Variants of an antibody Fv against a HicB-like antitoxin

The target was a HicB-like antitoxin domain-containing protein from Eubacteriales.

Target sequence: MKFIYPAVFSKTDDGSYQGYFPDLECCYAKGDTLEDAVDDANEAAYNWISLELSEEDCSLPSVSDISDMNLKEGDIVRNISVNIRFYEGWDE

Starting Fv, with heavy (HC) and light (LC) chains each numbered sequentially: VH: QVQLQQSGPRLVRPSQTLSLTCAISGDSITKGLLFWSWIRQSPSRGLEWLGRTWYNYGWINDYAVSVKSRITVNPDTSRNQFTLQLNSVTPEDTALYYCARLSIVRVKFSIWGQGTLVTVSS VL: QSALTQPASVSGSPGQSITISCTGTSSDVRIIKYVSWYQQHPDKAPKVLLYEATKRSSGVSSRFSGSKSGNTASLTISGLQAEDQADYHCSSILNESSIVFGGGTKLTVL

This is the structural model for those sequences.
């Protein structure tokens, strides 16, 4: 099952990138390039969601619309896709 | 505290459309890992899963084969609710109707509406 | 015919243990792995007792336990009490897109 959350990336003073998820609290990413930061965001979101799945009454946050985000000049939005398998042999 | 509150008419004529509403409080209909479901119960069939709506990169609906040609489940994000429409009803559709929230991960219906007894009769 | 078969009724005396079966009609044992159990008193919505065949939902008495073997999941109620008189339902995934319920079991406490 595929889950998609927007991540917001910004360029830091040293020329690297940092990212966060408006909908995934305390889920952060970084990288020397935007591509590296996007890859890191994918792993961070996967780990964040996997931790949430450990709870009995787990759910995932609703996804924010880009028009409702408080974006700053130079911010870059990318949709991050995470694949999760819930049932053994029932995937897809 | 999540609650499901049902509403809708309790008497429907044969050949008409059965329409019920389930309002969600304490949760969002667009949260992931949740199915928003309709289930009915009758003495002859016990509990019968009818279908669901759920949000995952757009709205997805899944329906039981037995009712697939007649059923529609519609989400309403602005009102945080979902509806059941069952077309061309007969007396065989007389049942106690429930909405329920299923946890995808745990495969359990943890939250149920109060139930609505719908009678299909002339 | 449901893909999950339950006995129509079971009975027991206070203090005894009883077991209610839920048997898949196909050879696909995956259906039994994800069985959930519900207790339903008259005029009430079902209440989840167990999930994933053996796990107790939060707040459910330890008198309720689940097991599975082959193509059968079982609900066991130990120390039977008058309040346990109810209907009991099993449910599972039928496939990726649908859910199924067993026919239900009426438990009578004698």
């Amino acid at each position: 099952m595929k889950f998609i959350y927007p991540a917001v990336f910004s360029k830091t003073d040293d020329g690297s990138y940092q990212g966060y998820f408006p909908d995934l609290e305390c889920c952060y990413a970084k990288g020397d390039t935007l591509e590296d930061a996007v890859d890191d965001a994918n792993e961070a979101a996967y780990n964040w969601i996997s931790l949430e799945l450990s709870e009995e009454d787990c759910s995932l946050p609703s996804v924010s619309d880009i028009s409702d985000m408080n974006l700053k000049e130079g911010d870059i939005v990318r949709n991050i896709s995470v694949n999760i398998r819930f049932y053994e042999g029932w995937d897809e | 505290q999540v609650q499901l509150q049902q509403s809708g008419p309790r008497l429907v004529r044969p050949s008409q459309t059965l329409s019920l509403t389930c309002a969600i409080s304490g949760d969002s209909i667009t949260k992931g890992l949740l199915f928003w479901s309709w289930i009915r119960q009758s003495p002859s069939r016990g509990l019968e899963w009818l279908g669901r709506t759920w949000y995952n990169y757009g709205w997805i609906n899944d329906y039981a084969v037995s009712v697939k040609s007649r059923i529609t489940v519609n989400p309403d994000t602005s009102r945080n609710q979902f509806t059941l429409q069952l077309n061309s009803v007969t007396p065989e559709d007389t049942a106690l109707y429930y909405c329920a929230r299923l946890s995808i991960v745990r495969v359990k219906f943890s939250i149920w509406g109060q139930g609505t007894l719908v009678t299909v009769s002339s | 015919q449901s893909a999950l078969t339950q006995p129509a009724s079971v009975s027991g005396s206070p203090g005894q243990s009883i077991t209610i079966s839920c048997t898949g009609t196909s050879s696909d044992v995956r259906i039994i792995k994800y069985v959930s159990w519900y207790q339903q008193h008259p005029d009430k919505a079902p209440k989840v007792l167990l999930y994933e065949a053996t796990k107790r939902s939060s707040g459910v008495s330890s008198r309720f336990s689940g097991s599975k073997s082959g193509n059968t999941a079982s609900l066991t109620i130990s120390g039977l009490q008058a309040e346990d008189q109810a209907d009991y339902h099993c449910s599972s995934i039928l496939n990726e897109s649908s859910i199924v319920f067993g026919g239900g079991t009426k438990l009578t406490v004698l």

All structures and outcomes came from comparing computed models of the complex, and none was measured.

Candidate 1. LC I31Y/Y34H changed two residues in CDR-L1. LC Ile31 grazed the target's Trp90, while LC Tyr34 lay against target Tyr87 and hydrogen-bonded to the Glu88 backbone (residues without HC or LC are the target's throughout). Predicted affinity declined from the start, which remained the current lead. LC His34 kept only the Tyr87 contact, LC Tyr31 found no steady partner, and LC Lys33 lost its salt bridge to Glu88. The loop probably sat less snugly, though neither swap can be blamed alone.

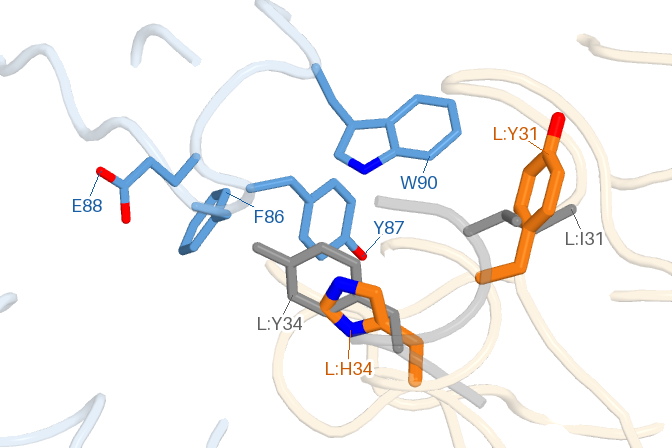
LC I31Y/Y34H near Tyr87, Glu88 and Trp90, with old side chains gray, new ones orange and target residues blue. Each close-up shows one of several predicted models, with close polar atoms joined by dashes; the text goes by what most predictions agree on, which may be fewer bonds.

Candidate 2. LC I93L altered a CDR-L3 residue that rested against Tyr87 and Trp90. With this swap in place, modelled affinity held, and the current lead was kept. Leucine reached the same two rings, as seems reasonable for a hydrophobic side chain of equal size.

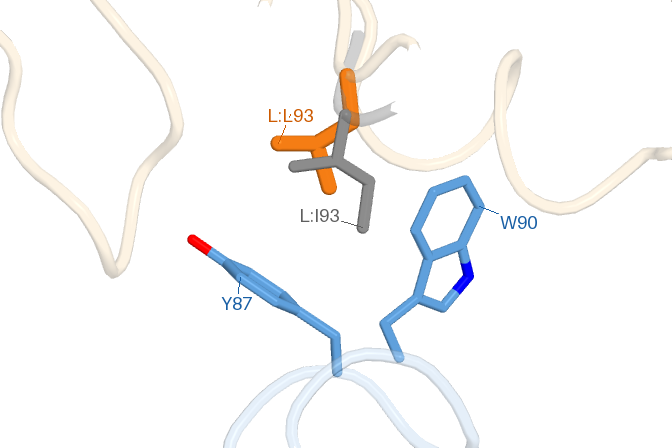
LC I93L beside Tyr87 and Trp90.

Candidate 3. HC K108I replaced a CDR-H3 lysine that made salt bridges with Glu56 and Asp57. The complex was predicted to form about as readily, and the swap was set aside. Isoleucine only brushed Glu56, but HC Arg101 now paired with Asp57, which may have offset the loss.

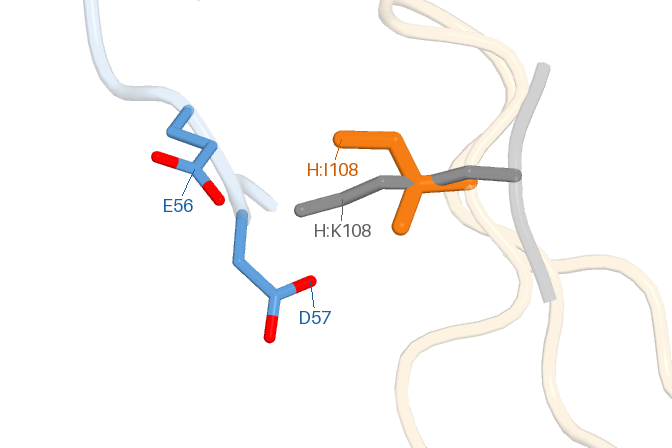
HC K108I beside Glu56 and Asp57.

Candidate 4. LC E96I removed a CDR-L3 carboxylate from a position touching Trp90 and Glu92. Computed binding was on par with the current lead, which stayed. Isoleucine leaned on Tyr87 instead, apparently trading one set of contacts for another of similar worth.

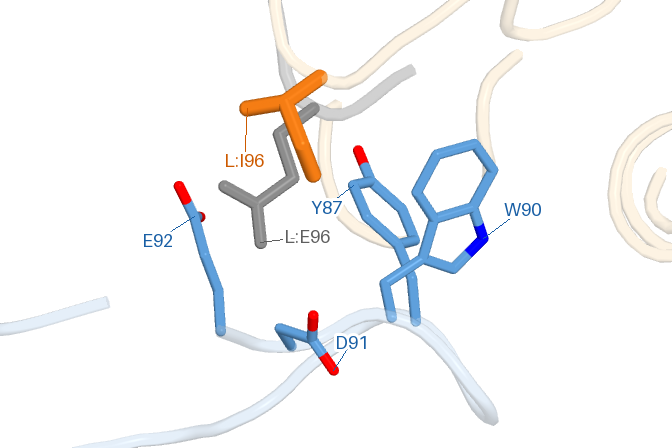
LC E96I with Tyr87, Trp90, Asp91 and Glu92.

Candidate 5. HC W54M/R106Y spanned two loops. HC Trp54 in CDR-H2 lay against Met1, while HC Arg106 in CDR-H3 touched Glu56 and hydrogen-bonded to the backbones of Leu53, Ser54 and Glu55. The predicted comparison was a tie, and neither swap was kept. HC Met54 still met Met1, and HC Tyr106 retained the Leu53 bond and the Glu56 contact. The two lost bonds may have been worth little, or new contacts, such as HC Lys31 against Ser59, may have compensated.

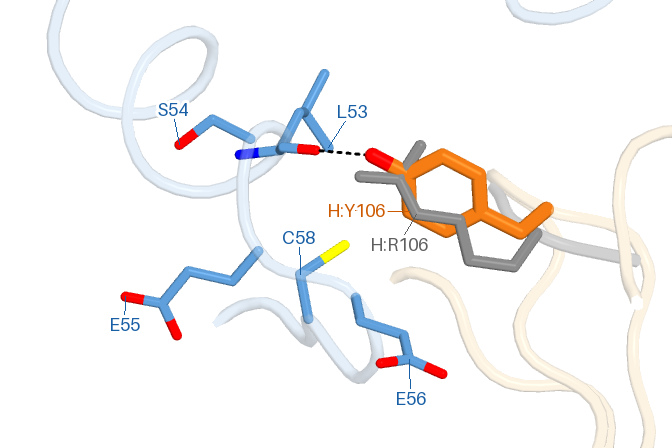
HC R106Y with Leu53, Ser54, Glu55 and Glu56.

Candidate 6. LC S57K changed a CDR-L2 serine that hydrogen-bonded to Glu56. The Fv was predicted to bind much as before, so serine stayed. Lysine formed salt bridges with Glu56 and Asp57, but the cost of desolvating and ordering a long charged side chain perhaps cancelled their benefit.

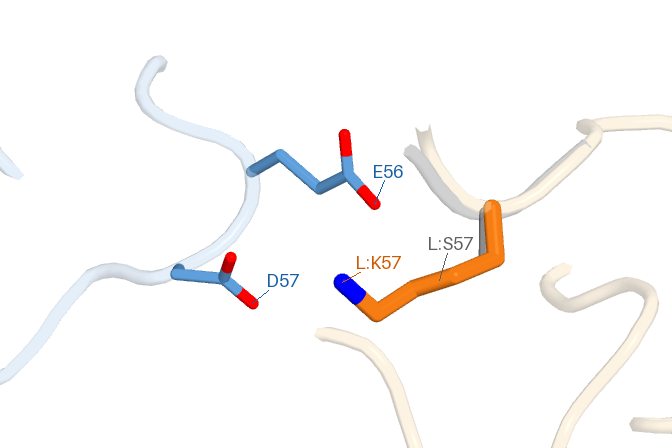
LC S57K beside Glu56 and Asp57.

Candidate 7. HC S103N lengthened a CDR-H3 residue that had only glancing contact with Glu56. Predicted affinity improved, and this became the current lead. Asparagine hydrogen-bonded to the Cys58 backbone, and HC Arg106 gained a bond to the Glu56 backbone. The amide probably reached a main-chain partner that was too distant for serine.

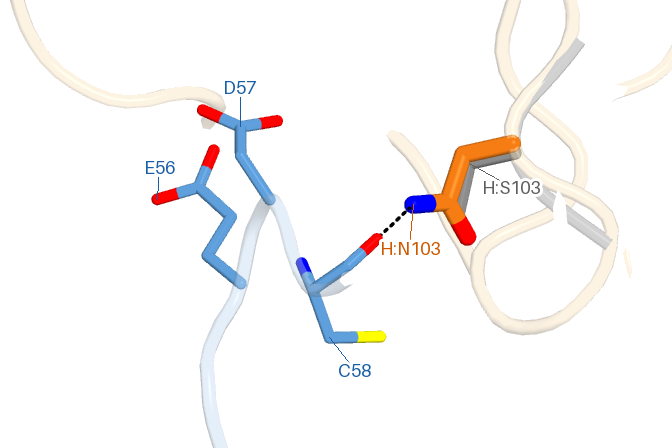
HC S103N with Glu56, Asp57 and Cys58.

Candidate 8. HC F35A/W54Y shrank two aromatic residues: HC Phe35 in CDR-H1, which had no steady target contact, and HC Trp54, against Met1. Modelled affinity rose, and both swaps joined HC S103N in the current lead. HC Tyr54 stayed on Met1, which HC Asn56 now also touched, while HC Ala35 remained out of contact. HC Arg106 lost its Ser54 bond and its packing against Glu56. These contacts do not clearly explain the gain or assign it to either swap.

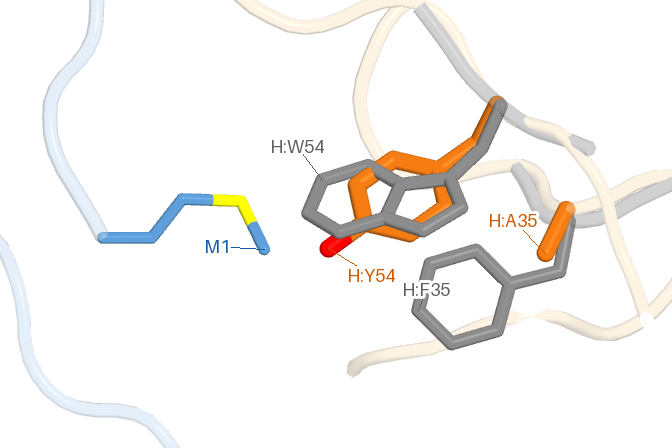
HC F35A/W54Y with Met1.

Candidate 9. LC L94F enlarged a CDR-L3 residue that just skimmed Trp90. The complex was expected to form about as readily, and the current lead stood. Phenylalanine also only skimmed Trp90, suggesting that extra bulk here found little to engage.

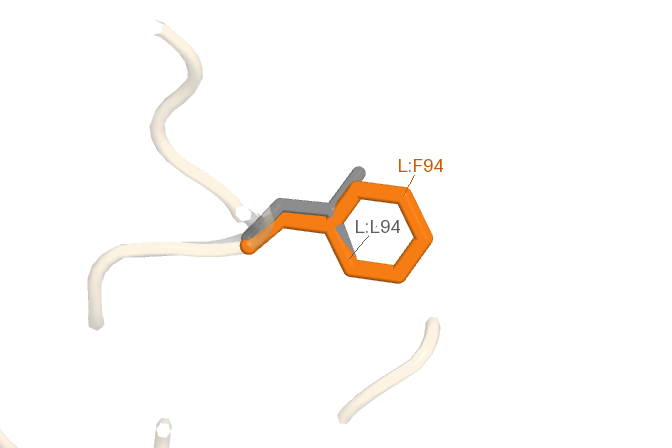
LC L94F, with no target residue near enough to draw.

Candidate 10. HC G32P replaced a CDR-H1 glycine whose backbone hydrogen-bonded to that of Leu60. Predicted binding was far worse than that of the current lead, and the swap was dropped. Proline touched Leu60 without forming the bond. Its neighbours suffered too, as HC Thr30 lost Ser62, HC Leu33 lost Phe86 and HC Leu34 lost Ser59. Proline lacks an amide hydrogen and restricts the backbone, so it probably disrupted both the pairing and the loop's shape.

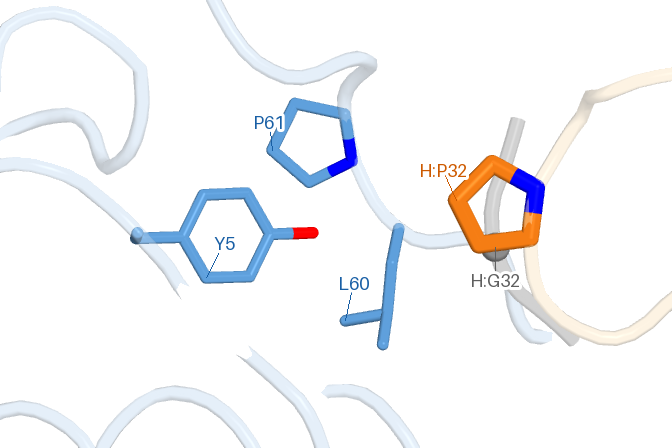
HC G32P with Tyr5, Leu60 and Pro61.

Candidate 11. LC I93L returned, now alongside the three retained HC swaps, with isoleucine still against Tyr87 and Trp90. The predicted advantage went to the candidate, which became the current lead. Leucine touched the same two residues, so the contacts do not explain the difference from candidate 2. Its shape may have fitted better in the altered complex.

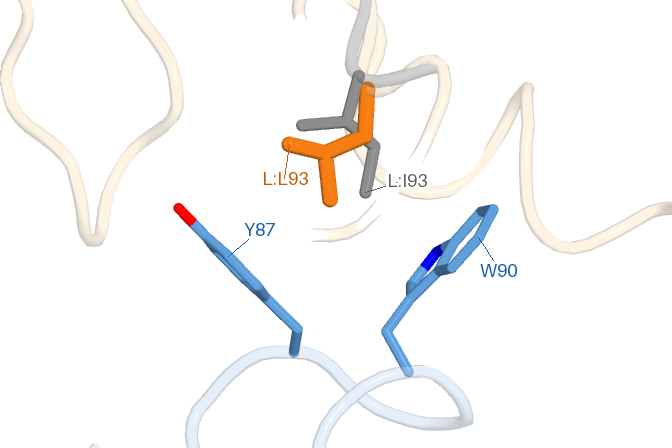
LC I93L beside Tyr87 and Trp90.

Candidate 12. LC Y34F took the hydroxyl from the tyrosine that contacted Tyr87 and bonded to the Glu88 backbone. The Fv was computed to bind about equally well, and tyrosine was retained. Phenylalanine lost the bond but touched both Tyr87 and Trp90, suggesting that the ring mattered more than the hydroxyl.

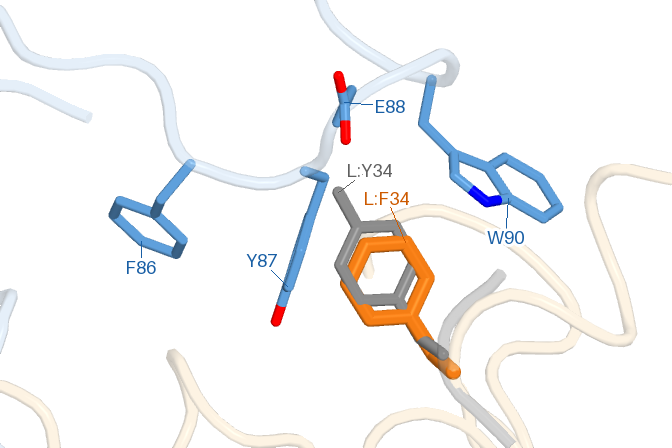
LC Y34F with Tyr87, Glu88 and Trp90.

Candidate 13. LC R30S shortened a CDR-L1 arginine that lay along Gly89 and Trp90 and bonded to the Gly89 backbone. Predicted affinity showed no real departure from the current lead, which stayed. Serine kept only the Trp90 contact, so the hold on Gly89 probably contributed little.

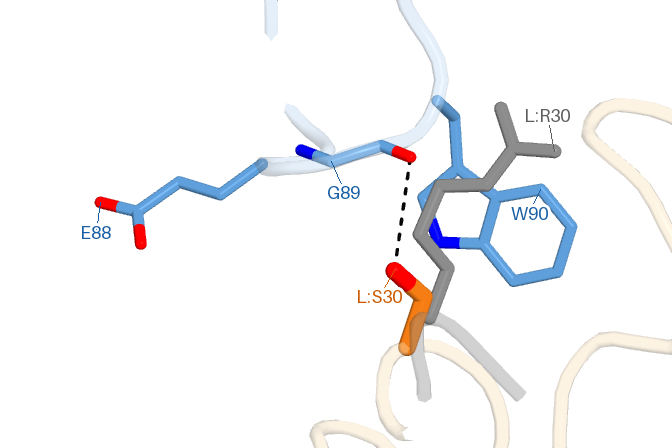
LC R30S with Glu88, Gly89 and Trp90.

Candidate 14. HC G32P/LC N95S changed the glycine paired with Leu60 and a CDR-L3 asparagine that by now only grazed Trp90. Modelled affinity fell steeply, and neither swap was kept. LC Ser95 still grazed Trp90, but the Leu60 backbone bond disappeared again, as did the links from HC Thr30 to Ser62, HC Leu34 to Ser59 and HC Asn103 to Cys58. Given candidate 10, proline was the likely cause.

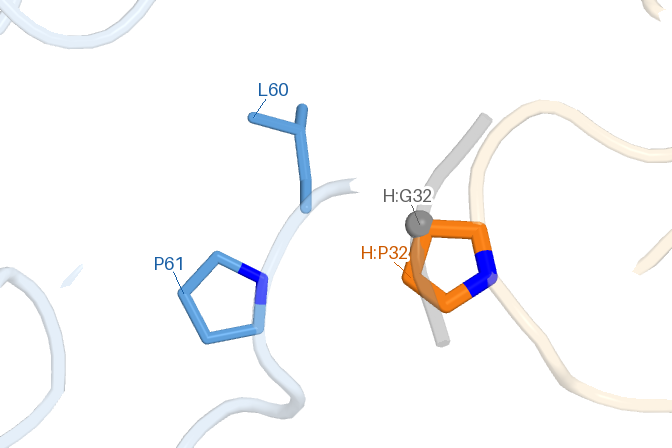
HC G32P beside Leu60 and Pro61.

Candidate 15. HC L34N/R106K replaced a CDR-H1 leucine resting on Ser59 and the arginine bonded to the Leu53 and Glu55 backbones. The complex was predicted to form less readily, leaving the current lead unchanged. HC Asn34 made no steady contact, while HC Lys106 kept the Leu53 bond, lost the Glu55 bond and touched Glu56 and Cys58. Because candidate 5 tolerated losing that bond, suspicion falls on the missing leucine, although neither swap was isolated.

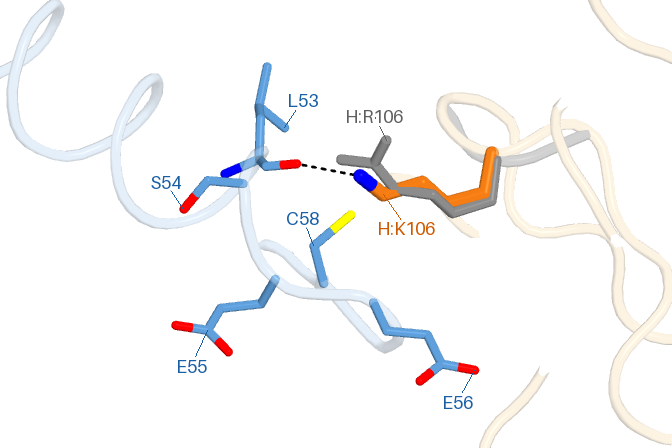
HC R106K with Leu53, Glu55, Glu56 and Cys58.

The best design was candidate 11, carrying HC F35A/W54Y/S103N and LC I93L. It was predicted to bind far better than the start, with moderate confidence in the modelled interface.

Final sequence: VH: QVQLQQSGPRLVRPSQTLSLTCAISGDSITKGLLAWSWIRQSPSRGLEWLGRTYYNYGWINDYAVSVKSRITVNPDTSRNQFTLQLNSVTPEDTALYYCARLNIVRVKFSIWGQGTLVTVSS VL: QSALTQPASVSGSPGQSITISCTGTSSDVRIIKYVSWYQQHPDKAPKVLLYEATKRSSGVSSRFSGSKSGNTASLTISGLQAEDQADYHCSSLLNESSIVFGGGTKLTVL

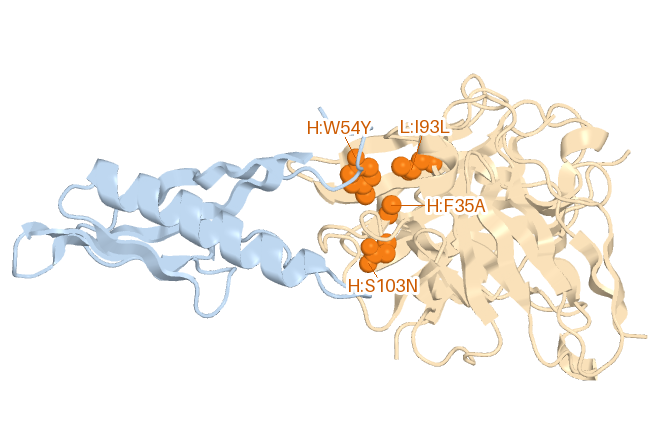
The whole final complex, with the target pale blue, the binder pale orange and side chains that differ from the start as orange spheres.

The predictions favor a binder that pairs with this target's backbone and covers its hydrophobic side chains. In CDR-H1, that means HC Gly32 bonded to Leu60, HC Thr30 bonded to Ser62, HC Leu33 against Phe3, Leu53 and Leu60, and probably HC Leu34 on Ser59. In CDR-H3, they favor an amide at HC 103 to reach the Cys58 backbone, with aliphatic residues at HC 104, 105 and 107 covering Phe86 and Tyr87. Tyrosine at HC 54, against Met1, was favored in combination with alanine at HC 35. On the light chain, Tyr87 and Trp90 appear to suit leucine at LC 93 and either tyrosine or phenylalanine at LC 34.

Extra salt bridges to Glu56 and Asp57 brought no predicted gain, nor did more bulk at LC 94. The models argue against the pairs LC I31Y/Y34H and HC L34N/R106K, and most strongly against proline at HC 32.